# Reading an antibody interface on a helical target

Target, a phosphopantetheine-binding protein from Bacillota (possibly a single domain of it): MKMQRETIRQKVQEIAGKLFINTEPLEGAPDNFVHTYRMTSIDVLEFLLAIESEYEFEFEDDCLNENTLTDLNLLLNLIEAALKKRIVL

Starting antibody Fv, heavy and light variable domains: VH: QVQLVQSGAEVKKPGSSVKVSCKASGGTSKIYVISWVRQAPGQGLEWMGGILPVLNKANYAQKFQGRVTITADESTSTAYMELSSLRSEDTAVYYCARLKLENGAHFLDVWGKGTTVTVSS VL: QSVLTQPPSVSAAPGQKVTISCSGSSSLGVDFRVSWYQQLPGTAPKLLIYDNNKRASGIPDRFSGSKSGTSATLGITGLQTGDEADYYCGTLDTSSGNEIVFGGGTKLTVL

In silico complex, binder last:
């Protein structure tokens, strides 16, 4: 579980780094990628869709809010929950 | 079947401001950008900016920076565009449209019917 | 100075084929993706084509799109009088801070 979570964290970090390769990361909020990469509205959309594509799921509307989108640990909780639903099936 | 329902036509005087609303309905995901596009009489389409409602994060076309403010109220699924210091050249139809992303392509797949704003003295 | 350039007008008779061009400036590079919009008189724009050549839901196959390098083309076959409209191409312009840009529009007249 912790090993899978760190793999997911590294992949999400890799996705952001590739999408925003020309943006120098800001300091001060390492778990807030919207802040770190100065994401615009279009950038956030690209980031979330890249995560959905990587793990082949869709984020549920009622789980996405300001907190889950600006805190990587909460975002990872959503990704882990979506992957666990697949295993049960 | 997402629908975008816009507020009604407005007549404004030069120097005033206008605020147009755009309500999304019909099973809409929270992950999309609502864009604002205007069209002056007899002219083409101009993108003004957009907003991601879930974060209330907006971005603006350089041409409109400083005069336009785009906001959203996630609880009512409504986006707003406010244009200040109106001039006669701002007479136009103002559309909202949903920006969608698929395989790196960005496109406006659902459009509101438009709000006519007339600026005259 | 236009990022996307379209001819101002085209015309053709019912039943004919017509093409509408959309040329991107060099600042876009060659990898930009084009969408096409139809605006019937007095109505809002409607998506026809996205990702260069994919038809939006409900769009008949007589509408087609293609792109080669910086040049994109909308094709309409079996032209009908109801196709008389303004047509716009659009793309994301990453050279200017990630803005959506449109071509100037092409008025299609069916005679």
């Amino acid at each position: 579980m912790k090993m899978q979570r760190e793999t997911i964290r590294q992949k999400v970090q890799e996705i952001a780094g590739k999408l925003f390769i020309n943006t120098e990361p800001l300091e001060g909020a390492p778990d807030n990628f919207v802040h770190t990469y100065r994401m615009t509205s279009i950038d956030v959309l690209e980031f979330l869709l890249a995560i959905e594509s990587e793990y082949e799921f869709e984020f549920e509307d009622d789980c996405l809010n300001e907190n889950t989108l600006t805190d990587l640990n909460l975002l990872l909780n959503l990704i882990e929950a979506a992957l666990k639903k697949r295993i049960v099936l | 079947q997402v629908q975008l329902v816009q507020s009604g036509a407005e007549v404004k005087k030069p120097g005033s401001s206008v605020k147009v609303s755009c309500k999304a309905s019909g099973g809409t995901s929270k992950i999309y950008v609502i864009s604002w596009v205007r069209q002056a009489p007899g002219q083409g389409l101009e993108w003004m900016g957009g907003i991601l409602p879930v974060l209330n994060k907006a971005n603006y076309a350089q041409k409109f920076q400083g005069r336009v403010t785009i906001t959203a109220d996630e609880s009512t699924s409504t986006a707003y565009m406010e244009l200040s210091s109106l001039r006669s050249e701002d007479t136009a139809v103002y559309y909202c449209a949903r920006l969608k992303l698929e395989n790196g392509a960005h496109f406006l797949d659902v459009w509101g019917k438009g709000t006519t704003v007339t600026v005259s003295s | 100075q236009s990022v996307l350039t379209q001819p101002p007008s085209v015309s053709a008779a019912p039943g004919q084929k017509v093409t509408i061009s959309c040329s991107g400036s060099s600042s876009l590079g060659v990898d930009f993706r084009v969408s096409w919009y139809q605006q019937l008189p007095g109505t809002a724009p409607k998506l026809l084509i996205y990702d260069n050549n994919k038809r939006a839901s409900g769009i008949p196959d007589r509408f087609s799109g293609s792109k080669s390098g910086t040049s994109a083309t909308l094709g309409i076959t079996g032209l009908q009088t109801g196709d008389e409209a303004d047509y716009y191409c659009g793309t994301l312009d990453t050279s200017s801070g990630n803005e959506i840009v449109f071509g100037g529009g092409t008025k299609l007249t069916v005679l």

Residues are numbered sequentially along each chain, not by an antibody scheme. Structures and outcomes alike are computed, not measured, and any of them could be mistaken.

## The site

The antibody sits mainly on a target helix that includes Ser41, Val44, Leu45, Leu48 and Leu49. Nonpolar side chains offer a greasy surface, while Asp43, Glu46, Asp61 and Glu66 place negative charge around it. In the starting model the heavy chain makes most of the contacts: CDR-H1 and CDR-H2 cover the helix and a nearby loop, and CDR-H3 reaches Ile42, Leu45, Glu46 and Leu49. The light chain contributes one hydrogen bond.

As you read, try to answer each question before moving on. Every mutant is compared with the working design, the best found so far.

## Heavy CDR-H3 and light CDR-L3

Heavy Leu101 lies against target Leu45, Glu46 and Leu49. Light Asn98 hydrogen-bonds to target Asp43. The first mutant joins heavy Leu101Ile to light Asn98Arg.

Q: Does this pair make the antibody a weaker binder of the target?

A: No, a stronger one is predicted. Ile101 keeps all three neighbours, while light Arg98 touches Phe20 and forms modelled salt bridges with Asp43 and Glu46. Positive charge facing two acids plausibly helps, but the substitutions are not tested apart. Both enter the working design.

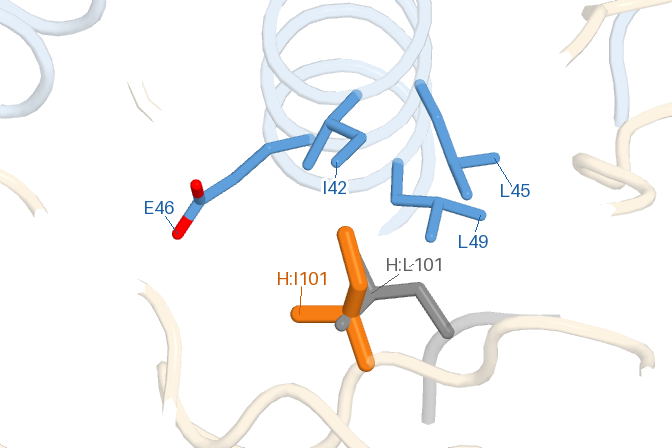
Heavy Leu101Ile near target Ile42, Leu45, Glu46 and Leu49, with the old side chain gray, the new one orange and target residues blue. Throughout, dashed lines are the polar contacts of just the one model drawn; the text follows the consensus of the predictions, so the two can differ.

## CDR-H2 and nearby CDR-H3

The side chain of heavy Lys57 hydrogen-bonds to the backbone of target Met39 and rests on Thr40 and Ser41. The substitution is heavy Lys57Leu.

Q: Would you kindly tell me whether this mutant is a gain or a loss for binding, in your view?

A: Seemingly neither; the prediction is a wash. Leu57 gives up the hydrogen bond but meets Val44 as well as Ser41, and the new nonpolar contact may offset the lost polar one. The working design keeps Lys57.

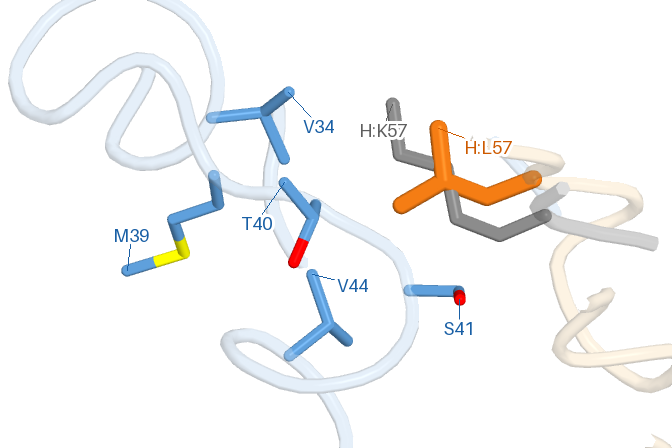
Heavy Lys57Leu near target Val34, Met39, Thr40, Ser41 and Val44.

Heavy Gly50 makes only slight contact with target Ser41, and heavy Leu52 lies on Val44. This mutant combines heavy Gly50Leu with heavy Leu52Phe.

Q: I'm tempted to drop it from the panel. Would that mean missing a better binder?

A: No, drop it; predicted binding falls sharply. The model gives no trustworthy placement, so there are no new contacts to read. Both substitutions add bulk, and crowding is one possible cause. Neither is kept.

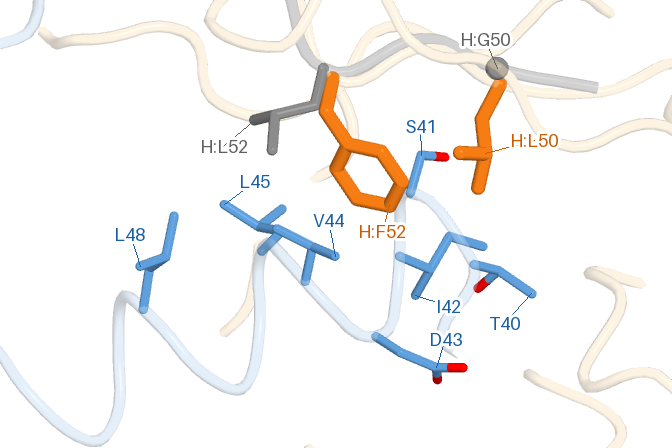
Heavy Gly50Leu and Leu52Phe laid onto the earlier design's pose, near target residues including Ser41, Val44, Leu45 and Leu48.

Heavy Leu55 contacts target Leu64, Asn65 and Leu69, while heavy Gly104 in CDR-H3 only grazes Glu46. The next pair is heavy Leu55Ile and heavy Gly104Ile.

Q: Could this pair weaken the interaction with the target?

A: Yes, the prediction is a large loss. Again the pose is unreliable, so the contacts cannot explain the result or say which substitution matters. The working design stays as it is.

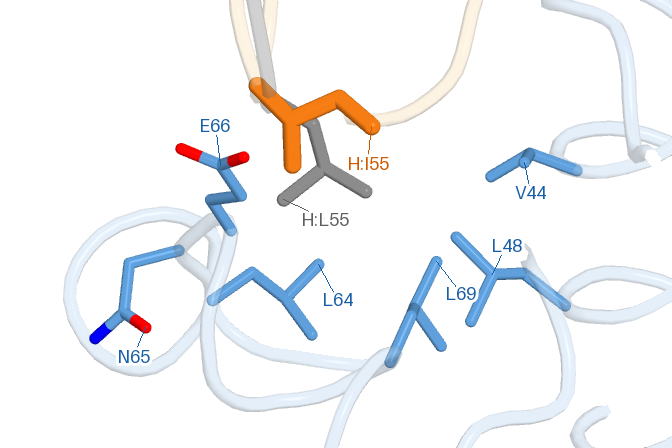
Heavy Leu55Ile laid onto the earlier design's pose, near target Val44, Leu48, Leu64, Asn65, Glu66 and Leu69.

Heavy Lys100, also in CDR-H3, has no steady contact with the target. The substitution is heavy Lys100Arg.

Q: Pick the right word for this mutant's binding: stronger or weaker?

A: Neither; it is predicted to be about equal. Arg100 finds no steady contact either, and it carries the same positive charge, so little change is unsurprising. Lys100 remains.

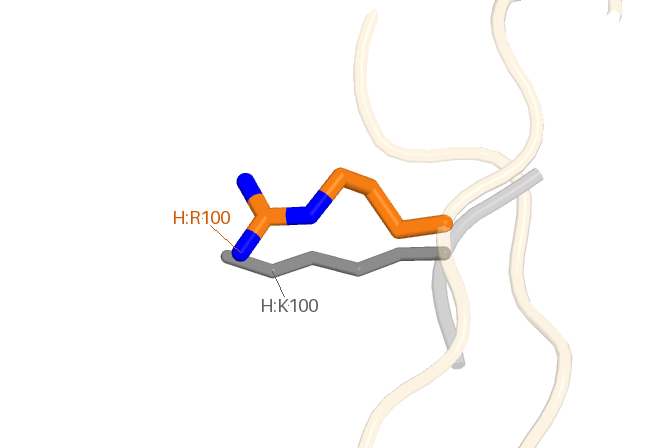
Heavy Lys100Arg, with no target residue close enough to be drawn.

Back in CDR-H2, heavy Leu55 still touches Leu64, Asn65 and Leu69, and heavy Lys57 still bonds to the Met39 backbone beside Thr40 and Ser41. This mutant carries heavy Leu55Ile and heavy Lys57Leu together.

Q: How would the pair change the antibody's engagement with the target?

A: It is predicted to strengthen engagement. Ile55 meets Val44, Asn65, Glu66 and Leu69; Leu57 meets Thr40, Ser41 and Val44. Two nonpolar side chains sharing Val44 may explain the gain. Leu57 alone made no difference earlier, so the benefit appears to need Ile55, either by itself or in combination. Both are carried forward.

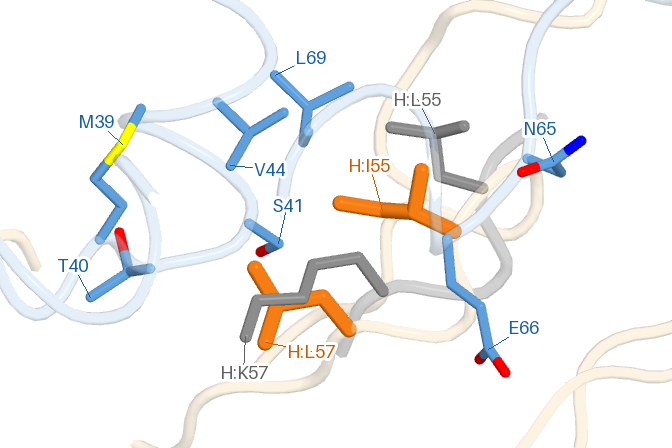
Heavy Leu55Ile and Lys57Leu near target Met39, Thr40, Ser41, Val44, Asn65, Glu66 and Leu69.

## CDR-H1 beside CDR-H2

Heavy Thr28 is at the margin, near target Asp61. Heavy Val33 sits against Ser41 and Leu45. The mutant has heavy Thr28His and heavy Val33Trp.

Q: Does this pair make the antibody a weaker binder?

A: Yes, weaker, by prediction. Trp33 adds contact with Ile42 and a hydrogen bond to Ser41, but His28 has no steady contact. Nearby, heavy Leu52 loses Ser41 and Leu57 loses Thr40. The large Trp may disturb these neighbours, though His28 is not ruled out. Neither is kept.

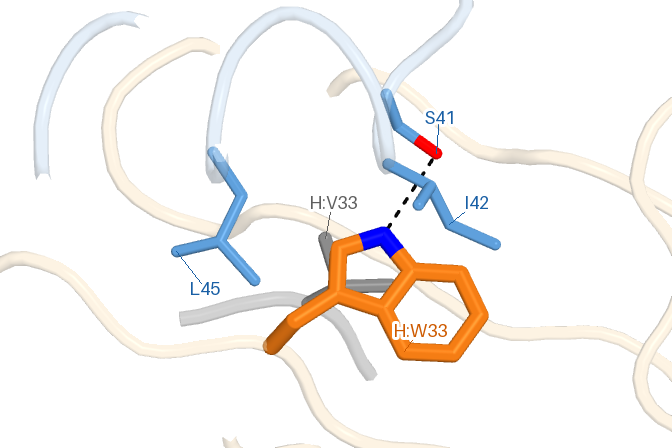
Heavy Val33Trp near target Ser41, Ile42 and Leu45.

Heavy Tyr32 has a faint contact with target Leu45, and heavy Leu52 covers Ser41 and Val44. Here the substitutions are heavy Tyr32Phe and heavy Leu52Val.

Q: Would you say this mutant is a gain or a loss for binding?

A: Seemingly a loss, and a large one in the predictions. Yet Phe32 and Val52 touch the same target residues as before, so the contacts do not explain it. The smaller Val may fill the space less well. The working design is unchanged.

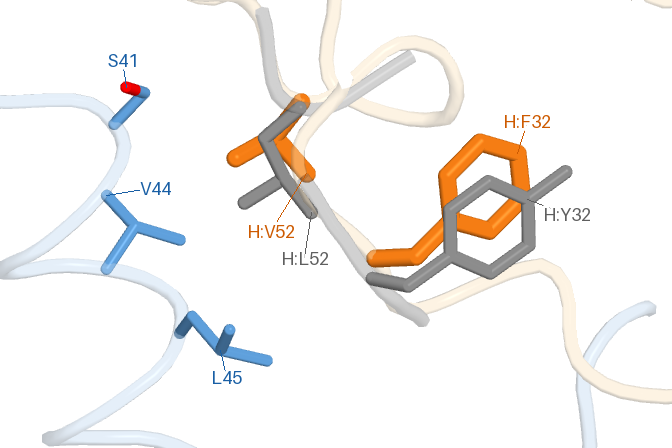
Heavy Tyr32Phe and Leu52Val near target Ser41, Val44 and Leu45.

Heavy Leu52 now changes alone, starting from the same contacts with Ser41 and Val44. The substitution is heavy Leu52Ala.

Q: I'm tempted to drop this one too. Would I miss a better binder?

A: No, drop it; predicted binding declines. Ala52 still reaches both residues, but heavy Leu57 trades Ser41 for Val34, and heavy Ile101 loses Leu49. The small Ala probably supports the nonpolar contact less well. Leu52 stays.

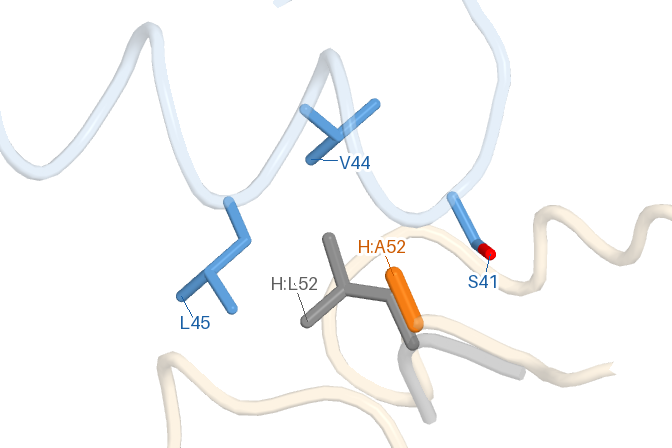
Heavy Leu52Ala near target Ser41, Val44 and Leu45.

Heavy Ile31 rests on target Phe59 and Leu64, and heavy Ile55 on Val44, Asn65, Glu66 and Leu69. The mutant joins heavy Ile31Tyr to heavy Ile55Lys.

Q: Could this pair weaken the interaction?

A: Yes, it is predicted to weaken it greatly. Tyr31 actually gains neighbours, Leu45, Leu48 and Glu52, with a hydrogen bond to Glu52. Lys55 keeps Glu66 and Leu69 and adds Thr70, but loses Val44 and Asn65. A charged side chain may suit this partly greasy spot poorly, though the pair leaves the blame shared. Both are set aside.

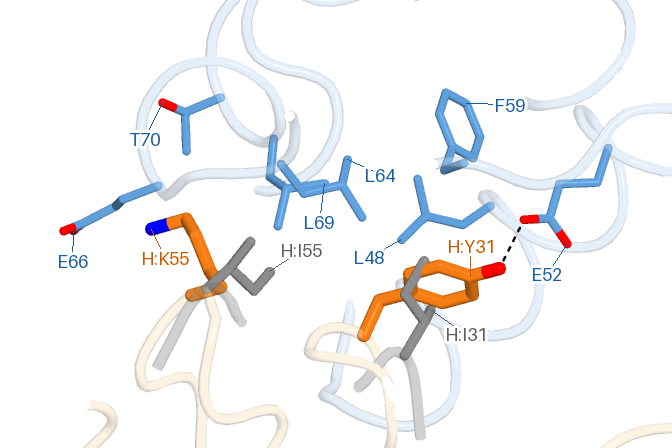
Heavy Ile31Tyr and Ile55Lys near target residues including Leu48, Glu52, Phe59, Leu64, Glu66 and Leu69.

Heavy Ile31 again starts on Phe59 and Leu64, while light Arg98 holds its salt bridges to Asp43 and Glu46. The substitutions are heavy Ile31Val and light Arg98His.

Q: Which word fits this mutant's binding: stronger or weaker?

A: Weaker, according to the prediction. Val31 reaches only Leu48. Light His98 hydrogen-bonds to Asp43, but both salt bridges are gone. Losing that charge pairing may contribute, as may the shorter Val. Ile31 and Arg98 remain.

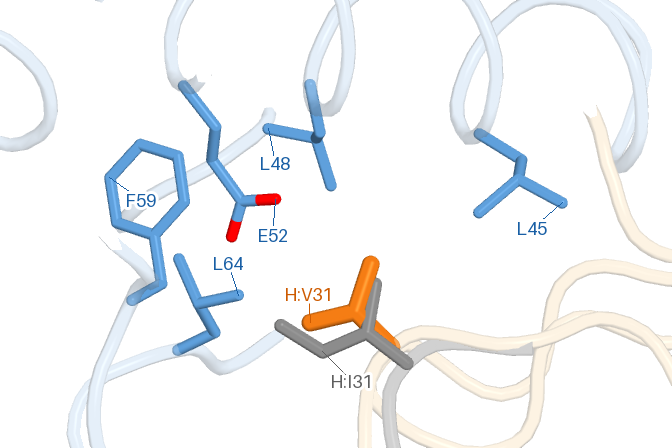
Heavy Ile31Val near target Leu45, Leu48, Glu52, Phe59 and Leu64.

## Across the heavy-chain loops

Heavy Gly104 lies at the edge of contact with target Glu46. The substitution is heavy Gly104Lys.

Q: How would it change the antibody's engagement with the target?

A: It is predicted to leave engagement unchanged. Positive charge near Glu46 sounds attractive, but Lys104 settles into no steady contact, which may be why it adds nothing. Gly104 stays.

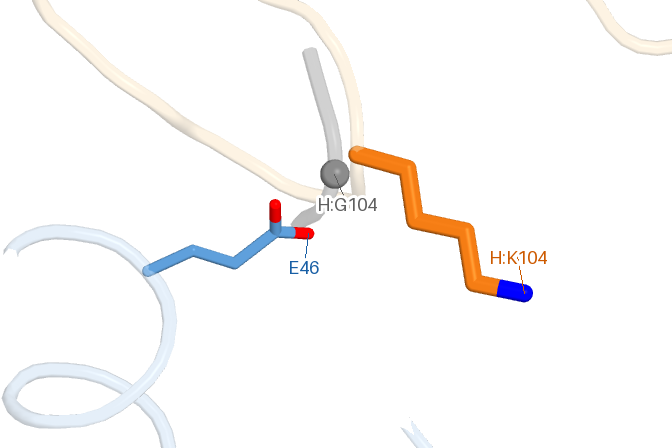
Heavy Gly104Lys near target Glu46.

Heavy Ile51 makes little contact with Ser41, while heavy Leu57 covers Thr40, Ser41 and Val44. The mutant pairs heavy Ile51Arg with heavy Leu57His.

Q: Is the result a weaker binder?

A: Yes, weaker, by prediction. Arg51 gains nothing notable. The His57 side chain bonds to the Met39 backbone, and its own backbone bonds to Ser41, but contact with Val44 disappears and heavy Asn59 loses its bond to Ser41. The new polar contacts may not repay the lost nonpolar one. Neither substitution is kept.

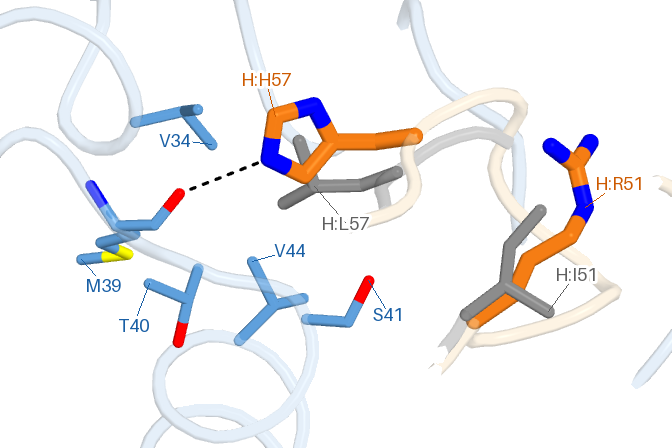
Heavy Ile51Arg and Leu57His near target Val34, Met39, Thr40, Ser41 and Val44.

Heavy Asn59 touches Thr40 and hydrogen-bonds to Ser41; heavy Leu99 sits on Ile42. The substitutions are heavy Asn59Leu and heavy Leu99Gly.

Q: A gain or a loss for binding, in your view?

A: Seemingly a loss, predicted to be large. No dependable pose emerges. Together the substitutions remove a polar partner for Ser41 and a nonpolar one for Ile42, either of which could matter. The working design stands.

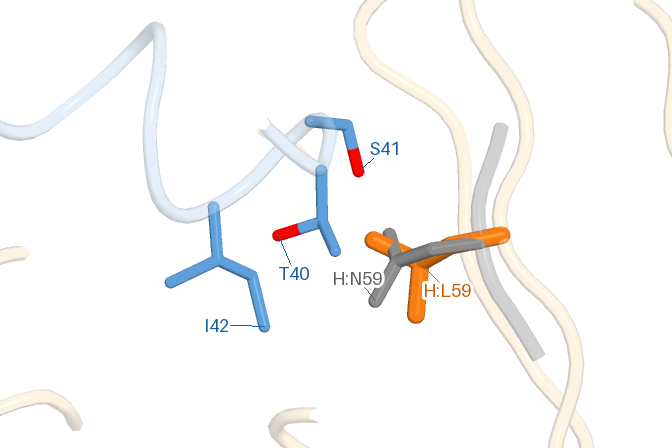
Heavy Asn59Leu laid near target Thr40, Ser41 and Ile42.

Heavy Ile31 still rests on Phe59 and Leu64. This time the substitution is heavy Ile31Leu, alone.

Q: If I drop it from the panel, do I miss a better binder?

A: Yes, keep it; it is predicted to bind better. Leu31 moves to Leu45 and Leu48, and light Ile100 now meets Ile42. Some contacts by heavy Ile55 and Leu57 are lost, but a better nonpolar match on the helix may outweigh them. Leu31 joins the working design.

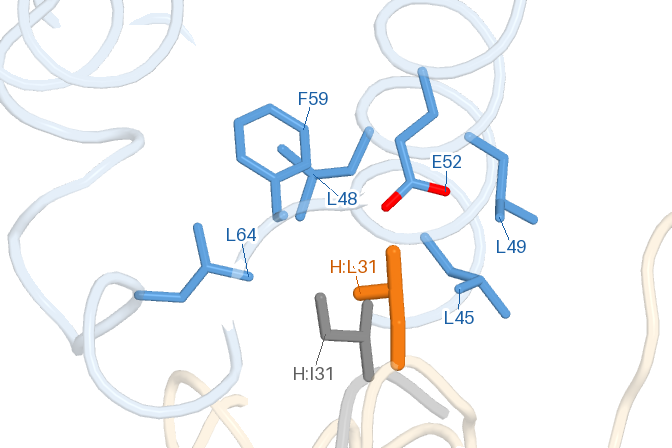
Heavy Ile31Leu near target Leu45, Leu48, Leu49, Glu52, Phe59 and Leu64.

Heavy Leu52 covers Ser41 and Val44, and heavy Ile101 covers Leu45, Glu46 and Leu49. The mutant has heavy Leu52Phe and heavy Ile101Tyr.

Q: Could these two weaken the interaction?

A: Yes, that is the prediction. Phe52 adds Leu48 and Tyr101 keeps its neighbours, while heavy Leu57 loses Val44 but regains Thr40. The contacts give no clear cause; the extra aromatic bulk may fit poorly. Leu52 and Ile101 remain.

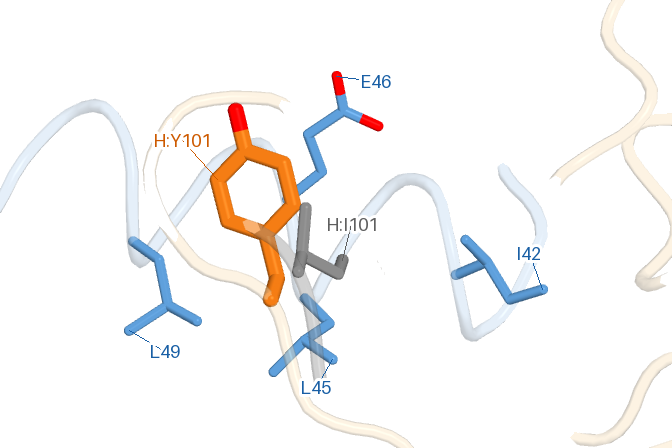
Heavy Ile101Tyr near target Ile42, Leu45, Glu46 and Leu49.

Heavy Leu57 lies on Ser41 and Val44. Heavy Asn59 touches Thr40, and its side chain hydrogen-bonds to Ser41, including the backbone. The substitutions are heavy Leu57Tyr and heavy Asn59Phe.

Q: How would this pair change engagement with the target?

A: It is predicted to leave it about the same. Tyr57 adds Val34, Thr40 and a bond to the Met39 backbone, whereas Phe59 keeps only Thr40. Heavy Asn56 also loses Glu66. Gains at one position may offset losses elsewhere. The working design does not change.

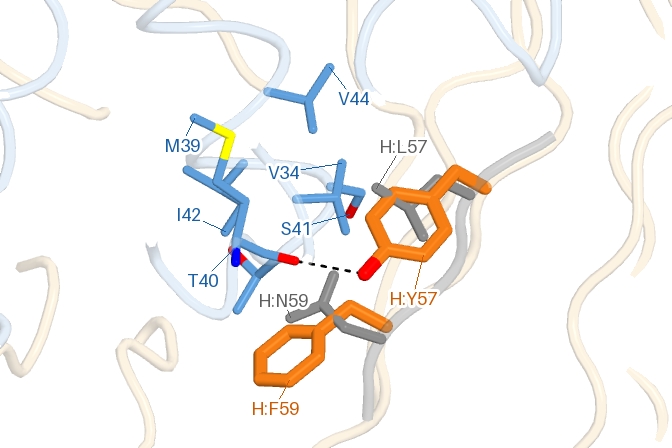
Heavy Leu57Tyr and Asn59Phe near target Val34, Met39, Thr40, Ser41, Ile42 and Val44.

## The resulting interface

The best design overall is the one that gained heavy Ile31Leu. It also carries heavy Leu55Ile, Lys57Leu and Leu101Ile, and light Asn98Arg. It is predicted to bind far better than the start, with moderate confidence in its modelled interface.

Final antibody Fv, heavy and light variable domains: VH: QVQLVQSGAEVKKPGSSVKVSCKASGGTSKLYVISWVRQAPGQGLEWMGGILPVINLANYAQKFQGRVTITADESTSTAYMELSSLRSEDTAVYYCARLKIENGAHFLDVWGKGTTVTVSS VL: QSVLTQPPSVSAAPGQKVTISCSGSSSLGVDFRVSWYQQLPGTAPKLLIYDNNKRASGIPDRFSGSKSGTSATLGITGLQTGDEADYYCGTLDTSSGREIVFGGGTKLTVL

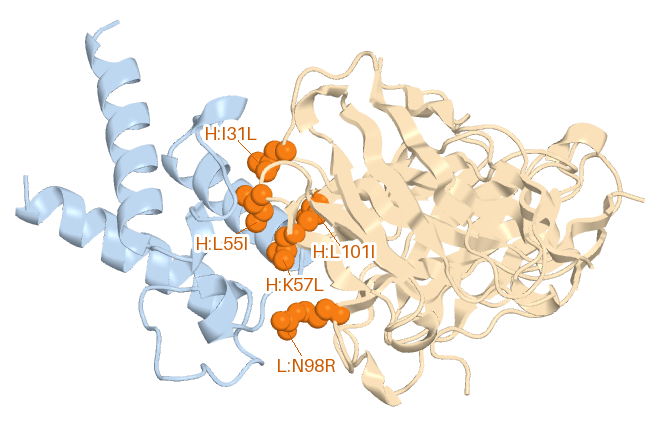
The whole final complex, with the target pale blue, the binder pale orange and the side chains that differ from the start shown as orange spheres.

## What this target wants from a binder

The predictions favor a nonpolar heavy-chain surface over the helix, of carefully chosen size. Leu52 is the firmest lesson: Ala alone weakens predicted binding, and the mutants containing Val or Phe there also lose. At position 31, Leu improves on Ile in a direct test. Ile55 suits the patch around Val44 when paired with Leu57, and Ile101 serves well over Leu45 and Leu49.

Position 57 is more forgiving. Lys and Leu come out alike, and Tyr holds level alongside Phe59; only the mutant pairing His57 with Arg51 declines. Asn59 offers polar contact with Ser41, but that level result with Phe59 means it may not be essential.

On the light chain, a positively charged Arg98 suits acidic Asp43, though its share of the gain is never isolated. Charge seems to help only where it finds a partner: Lys104 and Arg100, without steady contacts, change little.

The predictions advise caution with added bulk at heavy positions 33, 50 and 52, and with charge at 55, though those warnings come from paired substitutions. More contacts do not guarantee a better prediction either, as the Tyr31 and Lys55 mutant shows.